RimM is a ribosome maturation factor, and the target here is a Helicobacter version, or possibly one domain of it. The site spans several strands, their neighbouring loops and part of a helix, mixing positively charged side chains with hydrophobic ones.

The target sequence: MQVDDLLVVGRLGRSMGLLGGLKLFLQSDCLECLVAKARVYAYTPLSPVHALTIKNYNHDLALIFFEEITSKEQAKLLTLHTLAMSQEETLKYCHLQEGEFLYCQLLNLEVLDGEEVLGRVANIERLAGTDYLYVQTPKKLFLIPYIDAYILHTDLENRRIYTQHARGLLEQS

The starting binder, an antibody Fv: VH: QVQLVQSGAEVKKPGASVKVSCKASGYTFTDYYINWVRQAPGQGLEWMGEIGPGDDDIYYDEKFQGRVTMTRDTSISTAYMELSRLRSDDTAVYYCARARSGQGEGMDYWGQGTTVTVSS VL: DIQMTQSPSFLSASVGDRVTITCRASQSVFDALAWYQQKPEKAPKRLIYKASSLQSGVPSRFSGSGSGTEFTLTISSLQPEDFATYYCQQDGVESITFGQGTKLEIK

Here is the predicted structure of the unmutated complex.
């Protein structure tokens, strides 16, 4: 499993108790994926990826337990690790509404305004409650708000995002 | 309201033990950790350990491992800290403090402190 | 274990001044940081938790900021009752630790 293909859920903090509990500092909006049996991965930049199975997550105490981690000594080895989930596993539990997409699904899609290809999605960032596409053109990078005013249709099958009025945003950048 | 009331001051000789009590009221005792923190005269705060809501949910700071025992009696909502083989540098005020094990919430209510003096 | 280093250790300031106390962790503690005020002969009182959340009943002149390894407690307009020692405390990583304290004196 390549870590670049994983969706970050959060970071593991200190161990709590004697039975393998760990604090989880969340970095994901999808809390629905924190359920028993969900497959996750724990890693640091310098460590091997640990495949883990969620035993349970206590939202009130921010404590997570894994089937494979049953002692404080085992849990301490995972402190400061990034916790992440595959796209496939995320989609099993996170209930995306029609027209909603994971950020990783939008990366590298072609962005069009009419018949003109403006560029490709290089990054997505949430700013002030709105998602923005960072679109790389041959000359520069510019932003398109991912909202109905600009976004007509996102076609994952053909790997394209159809926009309106996005040419004006490029000219003003 | 939430209150933590500790047992009275103690004077001990080196080599003895001391047991400090902390009686909790105004909340569900079994929903929170009790932490023990000491402060030597003119010095800062020093964490000694915690006892949690679950059985065997106890963690001691390394400096006190082997000398400290933390217990609780849920029937009277009381936590205890016992420190053995006392030395003169164990002279301090000992506090109990309540903590929820949330993300960085710290210790929201503290006992009044118990002065333990160890004199040679 | 995590070292928590406060700066400055001692501070003298006048009523009305803006005061800043810094707490630095030897490694990331996320936002798992609390600030305490302790007056002589009294137990500590929590002012700030989760780096920036103000405890109910604490005056709004107190604020906290930061994450990871560097945190700041700010008193926007110092009052006579703010004479005290201030401690930071982390519980994001093993062995809860306190900073060494900052003693704030009023000129």
């Amino acid at each position: 499993m390549q870590v670049d293909d994983l969706l970050v859920v959060g970071r593991l903090g200190r161990s709590m108790g004697l039975l393998g509990g760990l604090k989880l500092f969340l970095q994901s909006d999808c809390l629905e994926c924190l359920v028993a049996k969900a497959r996750v991965y724990a890693y640091t930049p310098l460590s091997p990826v640990h495949a883990l199975t969620i035993k349970n997550y206590n939202h009130d105490l921010a404590l997570i337990f894994f089937e494979e981690i049953t002692s404080k000594e085992q849990a301490k080895l995972l402190t400061l690790h990034t916790l992440a989930m595959s796209q496939e596993e995320t989609l099993k539990y996170c209930h995306l509404q029609e027209g909603e997409f994971l950020y990783c699904q939008l990366l590298n899609l072609e962005v069009l305004d009419g018949e003109e290809v403006l560029g490709r999605v290089a990054n997505i960032e949430r700013l002030a409650g709105t998602d923005y596409l960072y679109v790389q053109t041959p000359k520069k990078l510019f932003l398109i708000p991912y909202i109905d005013a600009y976004i007509l249709h996102t076609d994952l099958e053909n790997r394209r995002i159809y926009t309106q009025h996005a040419r004006g945003l490029l000219e003003q950048s | 309201q939430v209150q933590l009331v500790q047992s009275g001051a103690e004077v001990k000789k080196p080599g003895a033990s001391v047991k400090v009590s902390c009686k909790a009221s105004g909340y569900t005792f079994t929903d929170y950790y009790i932490n023990w923190v000491r402060q030597a005269p003119g010095q800062g705060l020093e964490w000694m350990g915690e006892i949690g809501p679950g059985d065997d949910d106890i963690y001691y700071d390394e400096k006190f491992q082997g000398r400290v025992t933390m217990t609780r009696d849920t029937s009277i909502s009381t936590a205890y800290m016992e420190l053995s083989r006392l030395r003169s540098d164990d002279t301090a005020v000992y506090y109990c403090a309540r903590a929820r094990s949330g993300q960085g919430e710290g210790m929201d209510y503290w006992g009044q402190g118990t002065t333990v003096t160890v004199s040679s | 274990d995590i070292q928590m280093t406060q700066s400055p250790s001692f501070l003298s300031a006048s009523v009305g001044d803006r005061v800043t106390i810094t707490c630095r962790a030897s490694q990331s503690v996320f936002d798992a940081l609390a600030w305490y005020q302790q007056k002589p002969e009294k137990a500590p009182k929590r002012l700030i938790y989760k780096a920036s959340s103000l405890q109910s009943g604490v005056p709004s002149r107190f604020s906290g900021s930061g994450s990871g390894t560097e945190f700041t407690l700010t008193i926007s307009s110092l009052q006579p009752e703010d004479f005290a020692t201030y401690y930071c405390q982390q519980d994001g990583v093993e062995s809860i630790t306190f900073g060494q304290g900052t003693k704030l004196e009023i000129k």

Every structure and effect on binding described here is computed, not measured. Numbering runs sequentially along each chain, and binder residues are marked VH or VL.

What does VL D91Q do? The original aspartate, in CDR-L3, makes a backbone hydrogen bond to target R14. The variant is predicted to bind worse, so the start remains the working design. No reliable pose emerges, but giving up a negative charge near an arginine is a plausible cost.

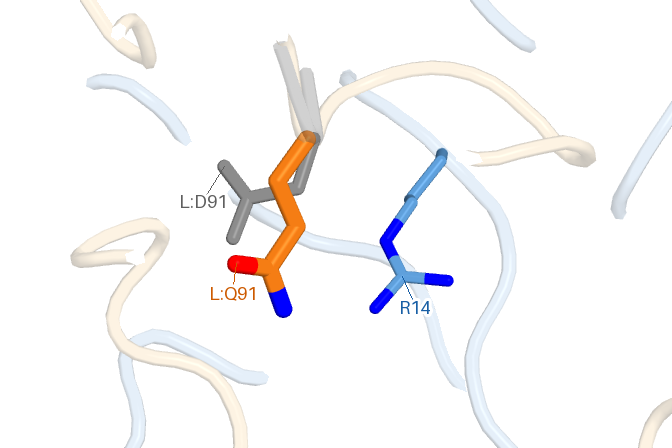
VL D91Q is overlaid on the earlier pose near target R14, with the old side chain gray, the new one orange and target residues blue. In every panel, a dashed line is a polar contact in that particular model; some don't hold up in repeat predictions, and the text doesn't count them.

How about VH S101Y with VH G104D, both in CDR-H3? The serine has a backbone hydrogen bond to target K23, while the glycine makes no lasting contact. Predicted affinity is higher, and both edits enter the working design. The tyrosine lies against target M16, L61 and L63, and the aspartate forms a salt bridge with target K23 and rests on F25. VH G102 gains a backbone hydrogen bond to that lysine, while VL D91 loses its bond to target R14. Hydrophobic burial and charge pairing could both contribute.

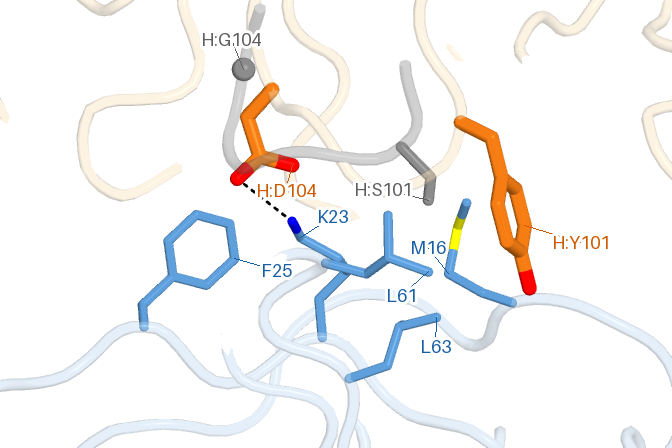
VH S101Y and G104D are shown with target M16, K23, F25, L61 and L63.

What happens with VL D31P and VL G92D? The CDR-L1 aspartate only grazes target F25, and the CDR-L3 glycine shares a backbone-to-backbone hydrogen bond with target R14. This pair is predicted to bind far worse and is dropped. With no trustworthy pose, the reasons are guesses: proline may distort its loop, or the new charge may sit badly beside a hydrophobic patch.

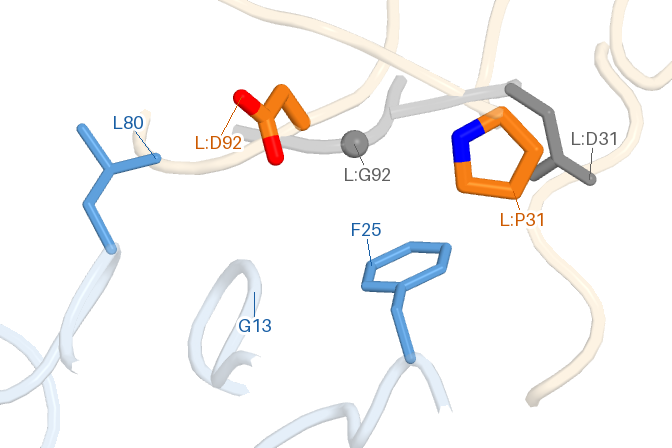
VL G92D and D31P are overlaid on the earlier pose near target G13, F25 and L80.

What comes of VH Y33V with VH G102W? The CDR-H1 tyrosine leans on target M16, and the glycine has its backbone bond to target K23. Predicted affinity is about the same, so the working design stands. The valine makes no steady contact, while the tryptophan keeps the backbone bond and covers target M16, G17, L61 and L63. VH Y101 loses target M16 and L61, suggesting that the packing has mostly changed hands.

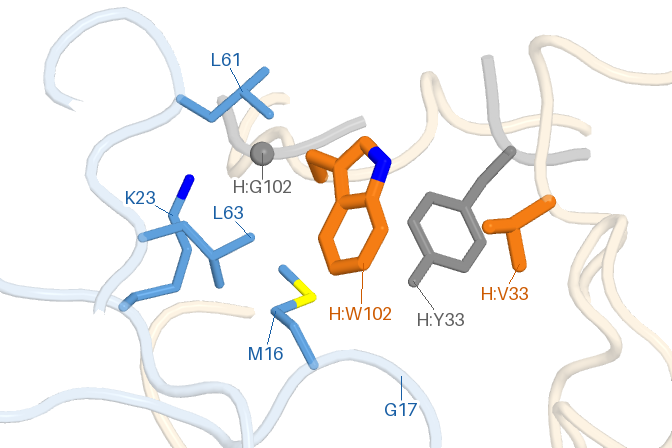
VH G102W and Y33V appear with target M16, G17, K23, L61 and L63.

How do VH D57F and VL D91N fare? The first aspartate, in CDR-H2, brushes target G17, and the second now only skims target R14. The variant is predicted to bind worse and is set aside. The phenylalanine settles against target G17, and the asparagine lightly touches target R14 and K23, but VH D104 loses its salt bridge. Removing two acids may weaken the attraction to this basic site.

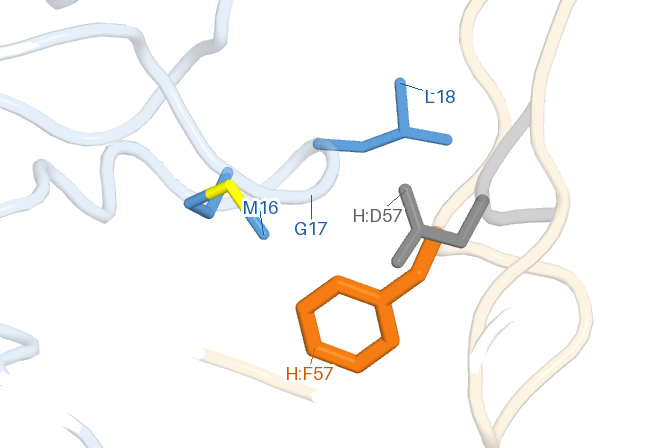
VH D57F is shown with target M16, G17 and L18.

What about VH D56I with VH G102D? The CDR-H2 aspartate just reaches target L18, and the glycine bonds through its backbone to target K23. Predicted affinity is far lower, and neither edit is kept. There is no dependable pose to explain why. An acid at VH 102 might be unwelcome among the hydrophobic residues the tryptophan reached, though this trial cannot separate the edits.

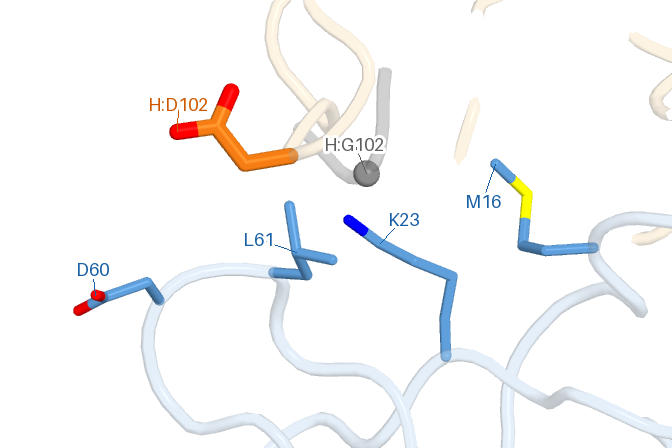
VH G102D appears with target M16, K23, D60 and L61.

What follows from VH Y101S and VL F30S? The tyrosine contacts target M16, L61 and L63, and the CDR-L1 phenylalanine lies across target R11, G13, F25 and L80. The result is predicted to bind far worse, so both rings stay. The variant cannot be placed with confidence, but serine is probably too small and polar to replace such broad packing.

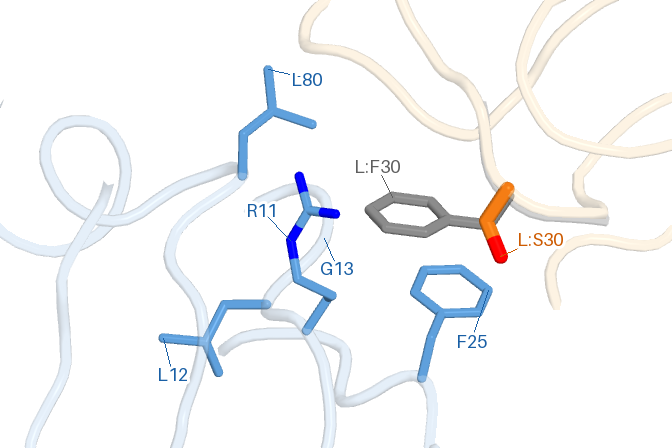
VL F30S is overlaid on the earlier pose near target R11, L12, G13, F25 and L80.

Where do VH E50Q and VL D91Y lead? The CDR-H2 glutamate forms a salt bridge with target R14, which the aspartate only grazes. Predicted affinity is lower, and the working design is unchanged. The glutamine hydrogen bonds to the arginine, and the tyrosine hardly touches it. Elsewhere, VH D57 gains a hydrogen bond to the backbone of target G17, and VH Y59 meets target K76. The loss of negative charge around the arginine may outweigh these gains.

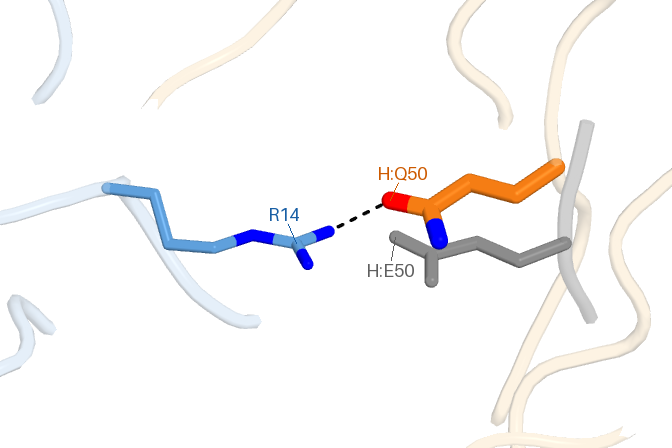
VH E50Q is shown with target R14.

What is the effect of VH Q103H with VL V93Q? In the working design, the CDR-H3 glutamine hydrogen bonds to the backbone of target D60, and the CDR-L3 valine rests on target L80. The pair is predicted to bind worse and is discarded. The histidine lies against target L61 and the new glutamine still meets L80, but the bond to target D60 is gone, as is the one between VL G92 and target R14. Those lost hydrogen bonds are a likely cause.

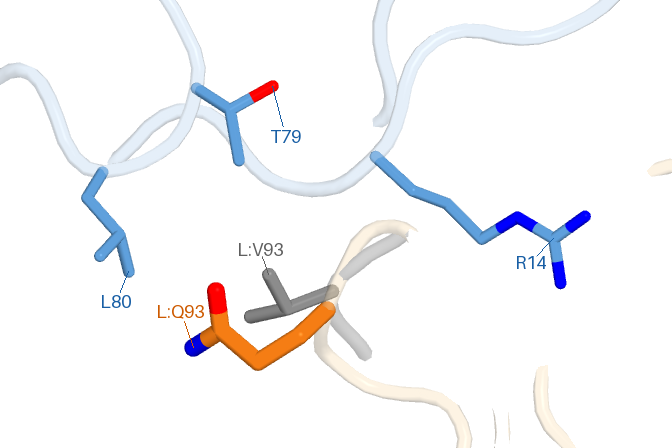
VL V93Q appears with target R14, T79 and L80.

What does VL G92V do alone? The glycine offers only its backbone hydrogen bond with target R14. The variant is predicted to bind better and becomes the working design. Valine keeps that bond and adds packing against target F25, although VH D104 loses its contacts with target K23 and F25, and VL F30 loses target L80. A hydrophobic side chain seems to suit this spot, which also fits the earlier result with aspartate.

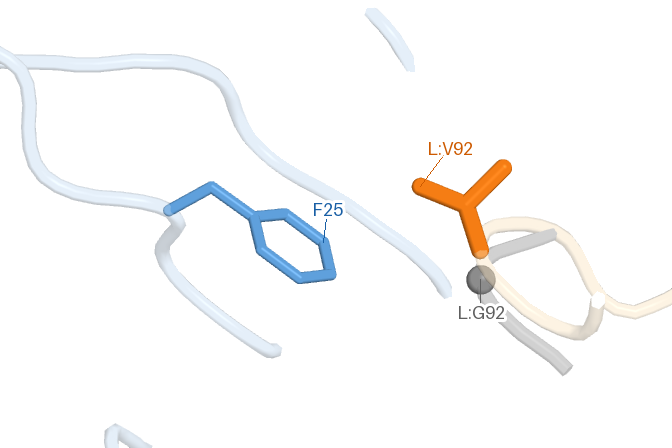
VL G92V is shown with target F25.

How about VL D31L and VL V93L? The aspartate skims target F25, and the valine sits against target L80. Predicted affinity is lower, so neither edit carries forward. VL L31 finds no stable partner, and VL L93 touches the same leucine as before. The contacts do not explain the drop.

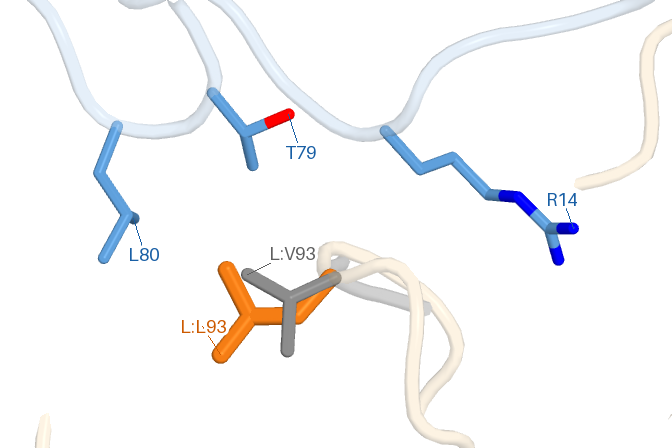
VL V93L appears with target R14, T79 and L80.

What happens with VL V93A and VL E94N? The valine contacts target L80, while the neighbouring glutamate lies against target R14 and K76 and hydrogen bonds to S15. This variant is predicted to bind better, and both edits are kept. The alanine only brushes target R14, T79 and L80. The asparagine nestles against target R14 and T79, making a backbone hydrogen bond to R14 and further hydrogen bonds to T79 and the backbone of S15. VH D104 regains its contacts and VH D56 meets target L18, while VH Y33 loses a hydrogen bond to the backbone of target G17. The shorter side chains may together let the loop settle into this polar network.

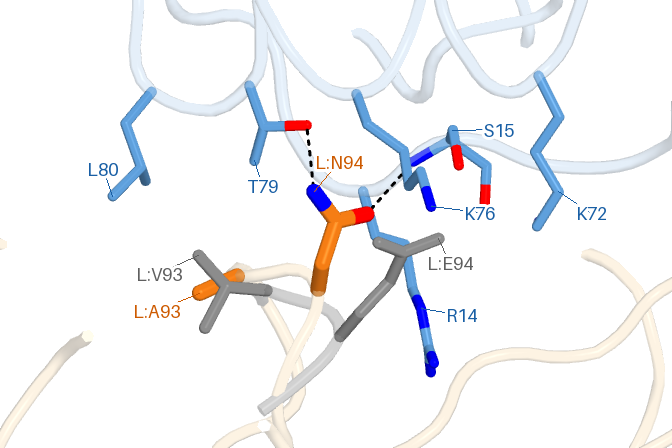
VL E94N and V93A are shown with target R14, S15, K72, K76, T79 and L80.

What comes of VH G54D with VL V92M? The CDR-H2 glycine has no consistent contact, and the valine touches target F25 and shares the backbone bond with R14. Predicted affinity is higher, and both edits join the working design. The aspartate rests on target L18, while the methionine keeps the backbone bond and spreads across target R11, G13, F25 and L80. Its long, flexible side chain probably fills the patch more fully, though either edit could be responsible.

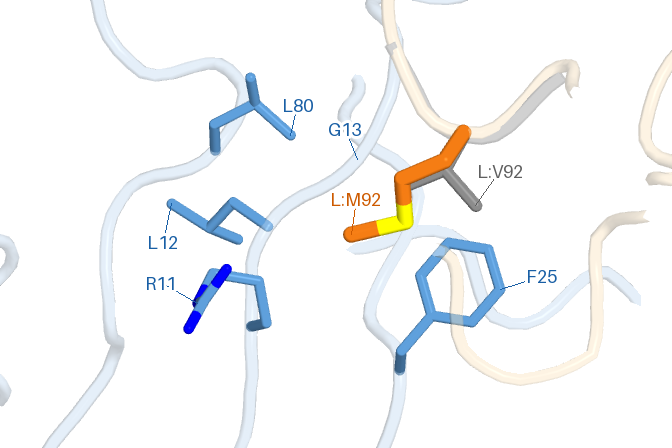
VL V92M appears with target R11, L12, G13, F25 and L80.

How do VH E50V and VL I96L fare? The glutamate has its salt bridge with target R14, which the CDR-L3 isoleucine scarcely touches. Predicted affinity is essentially unchanged, and the working design stays. The valine loses contact, and the leucine remains marginal. VH D104 and VL D91 now form salt bridges with the arginine, the latter adding a backbone bond, which may compensate. Meanwhile, VH D54 and D57 slip off target L18, and VL M92 off target R11.

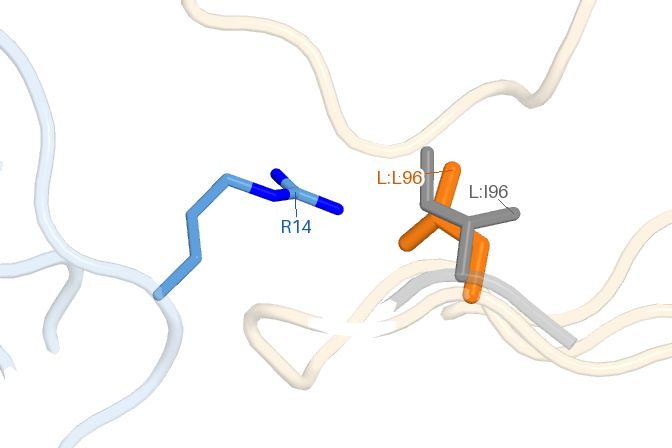
VL I96L is shown with target R14.

The best design in the series carries VH G54D, S101Y and G104D with VL G92M, V93A and E94N. It is predicted to bind far better than the start, and its interface is modelled with confidence.

Its sequence: VH: QVQLVQSGAEVKKPGASVKVSCKASGYTFTDYYINWVRQAPGQGLEWMGEIGPDDDDIYYDEKFQGRVTMTRDTSISTAYMELSRLRSDDTAVYYCARARYGQDEGMDYWGQGTTVTVSS VL: DIQMTQSPSFLSASVGDRVTITCRASQSVFDALAWYQQKPEKAPKRLIYKASSLQSGVPSRFSGSGSGTEFTLTISSLQPEDFATYYCQQDMANSITFGQGTKLEIK

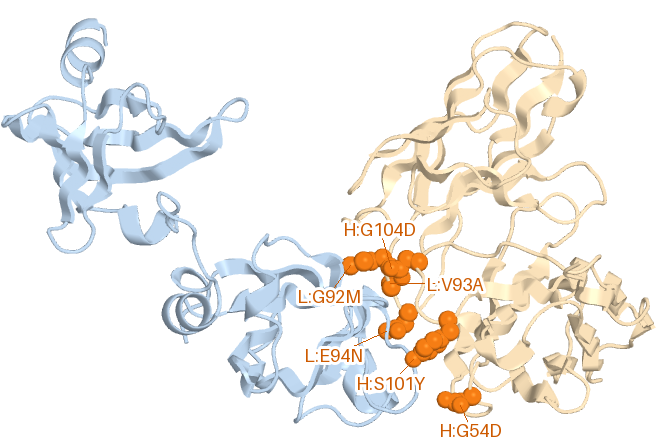
The whole final complex has the target in pale blue and the binder in pale orange, with side chains that differ from the start as orange spheres.

Against this target, the predictions favor hydrophobic cover in two places. VL F30, A32 and M92 gather around target F25, with VL M92, A93 and I2 on nearby L80, while aromatic VH Y101 covers target M16. They also favor acids facing the basic residues: VH E50 with target R14, VH D104 with target K23, and VH D57 with target K72, although other acids appear able to stand in for VH E50. Backbone bonds from VL 92 and VH 102, a short polar VL N94 by target S15 and T79, and VH D54 and D56 against target L18 round out the interface.

The predictions disfavor replacing the acid at VL 91. On the weaker evidence of paired edits, they also argue against acids at VL 92 or VH 102, side chains larger than valine at VL 93, and stripping the rings from VL 30 and VH 101.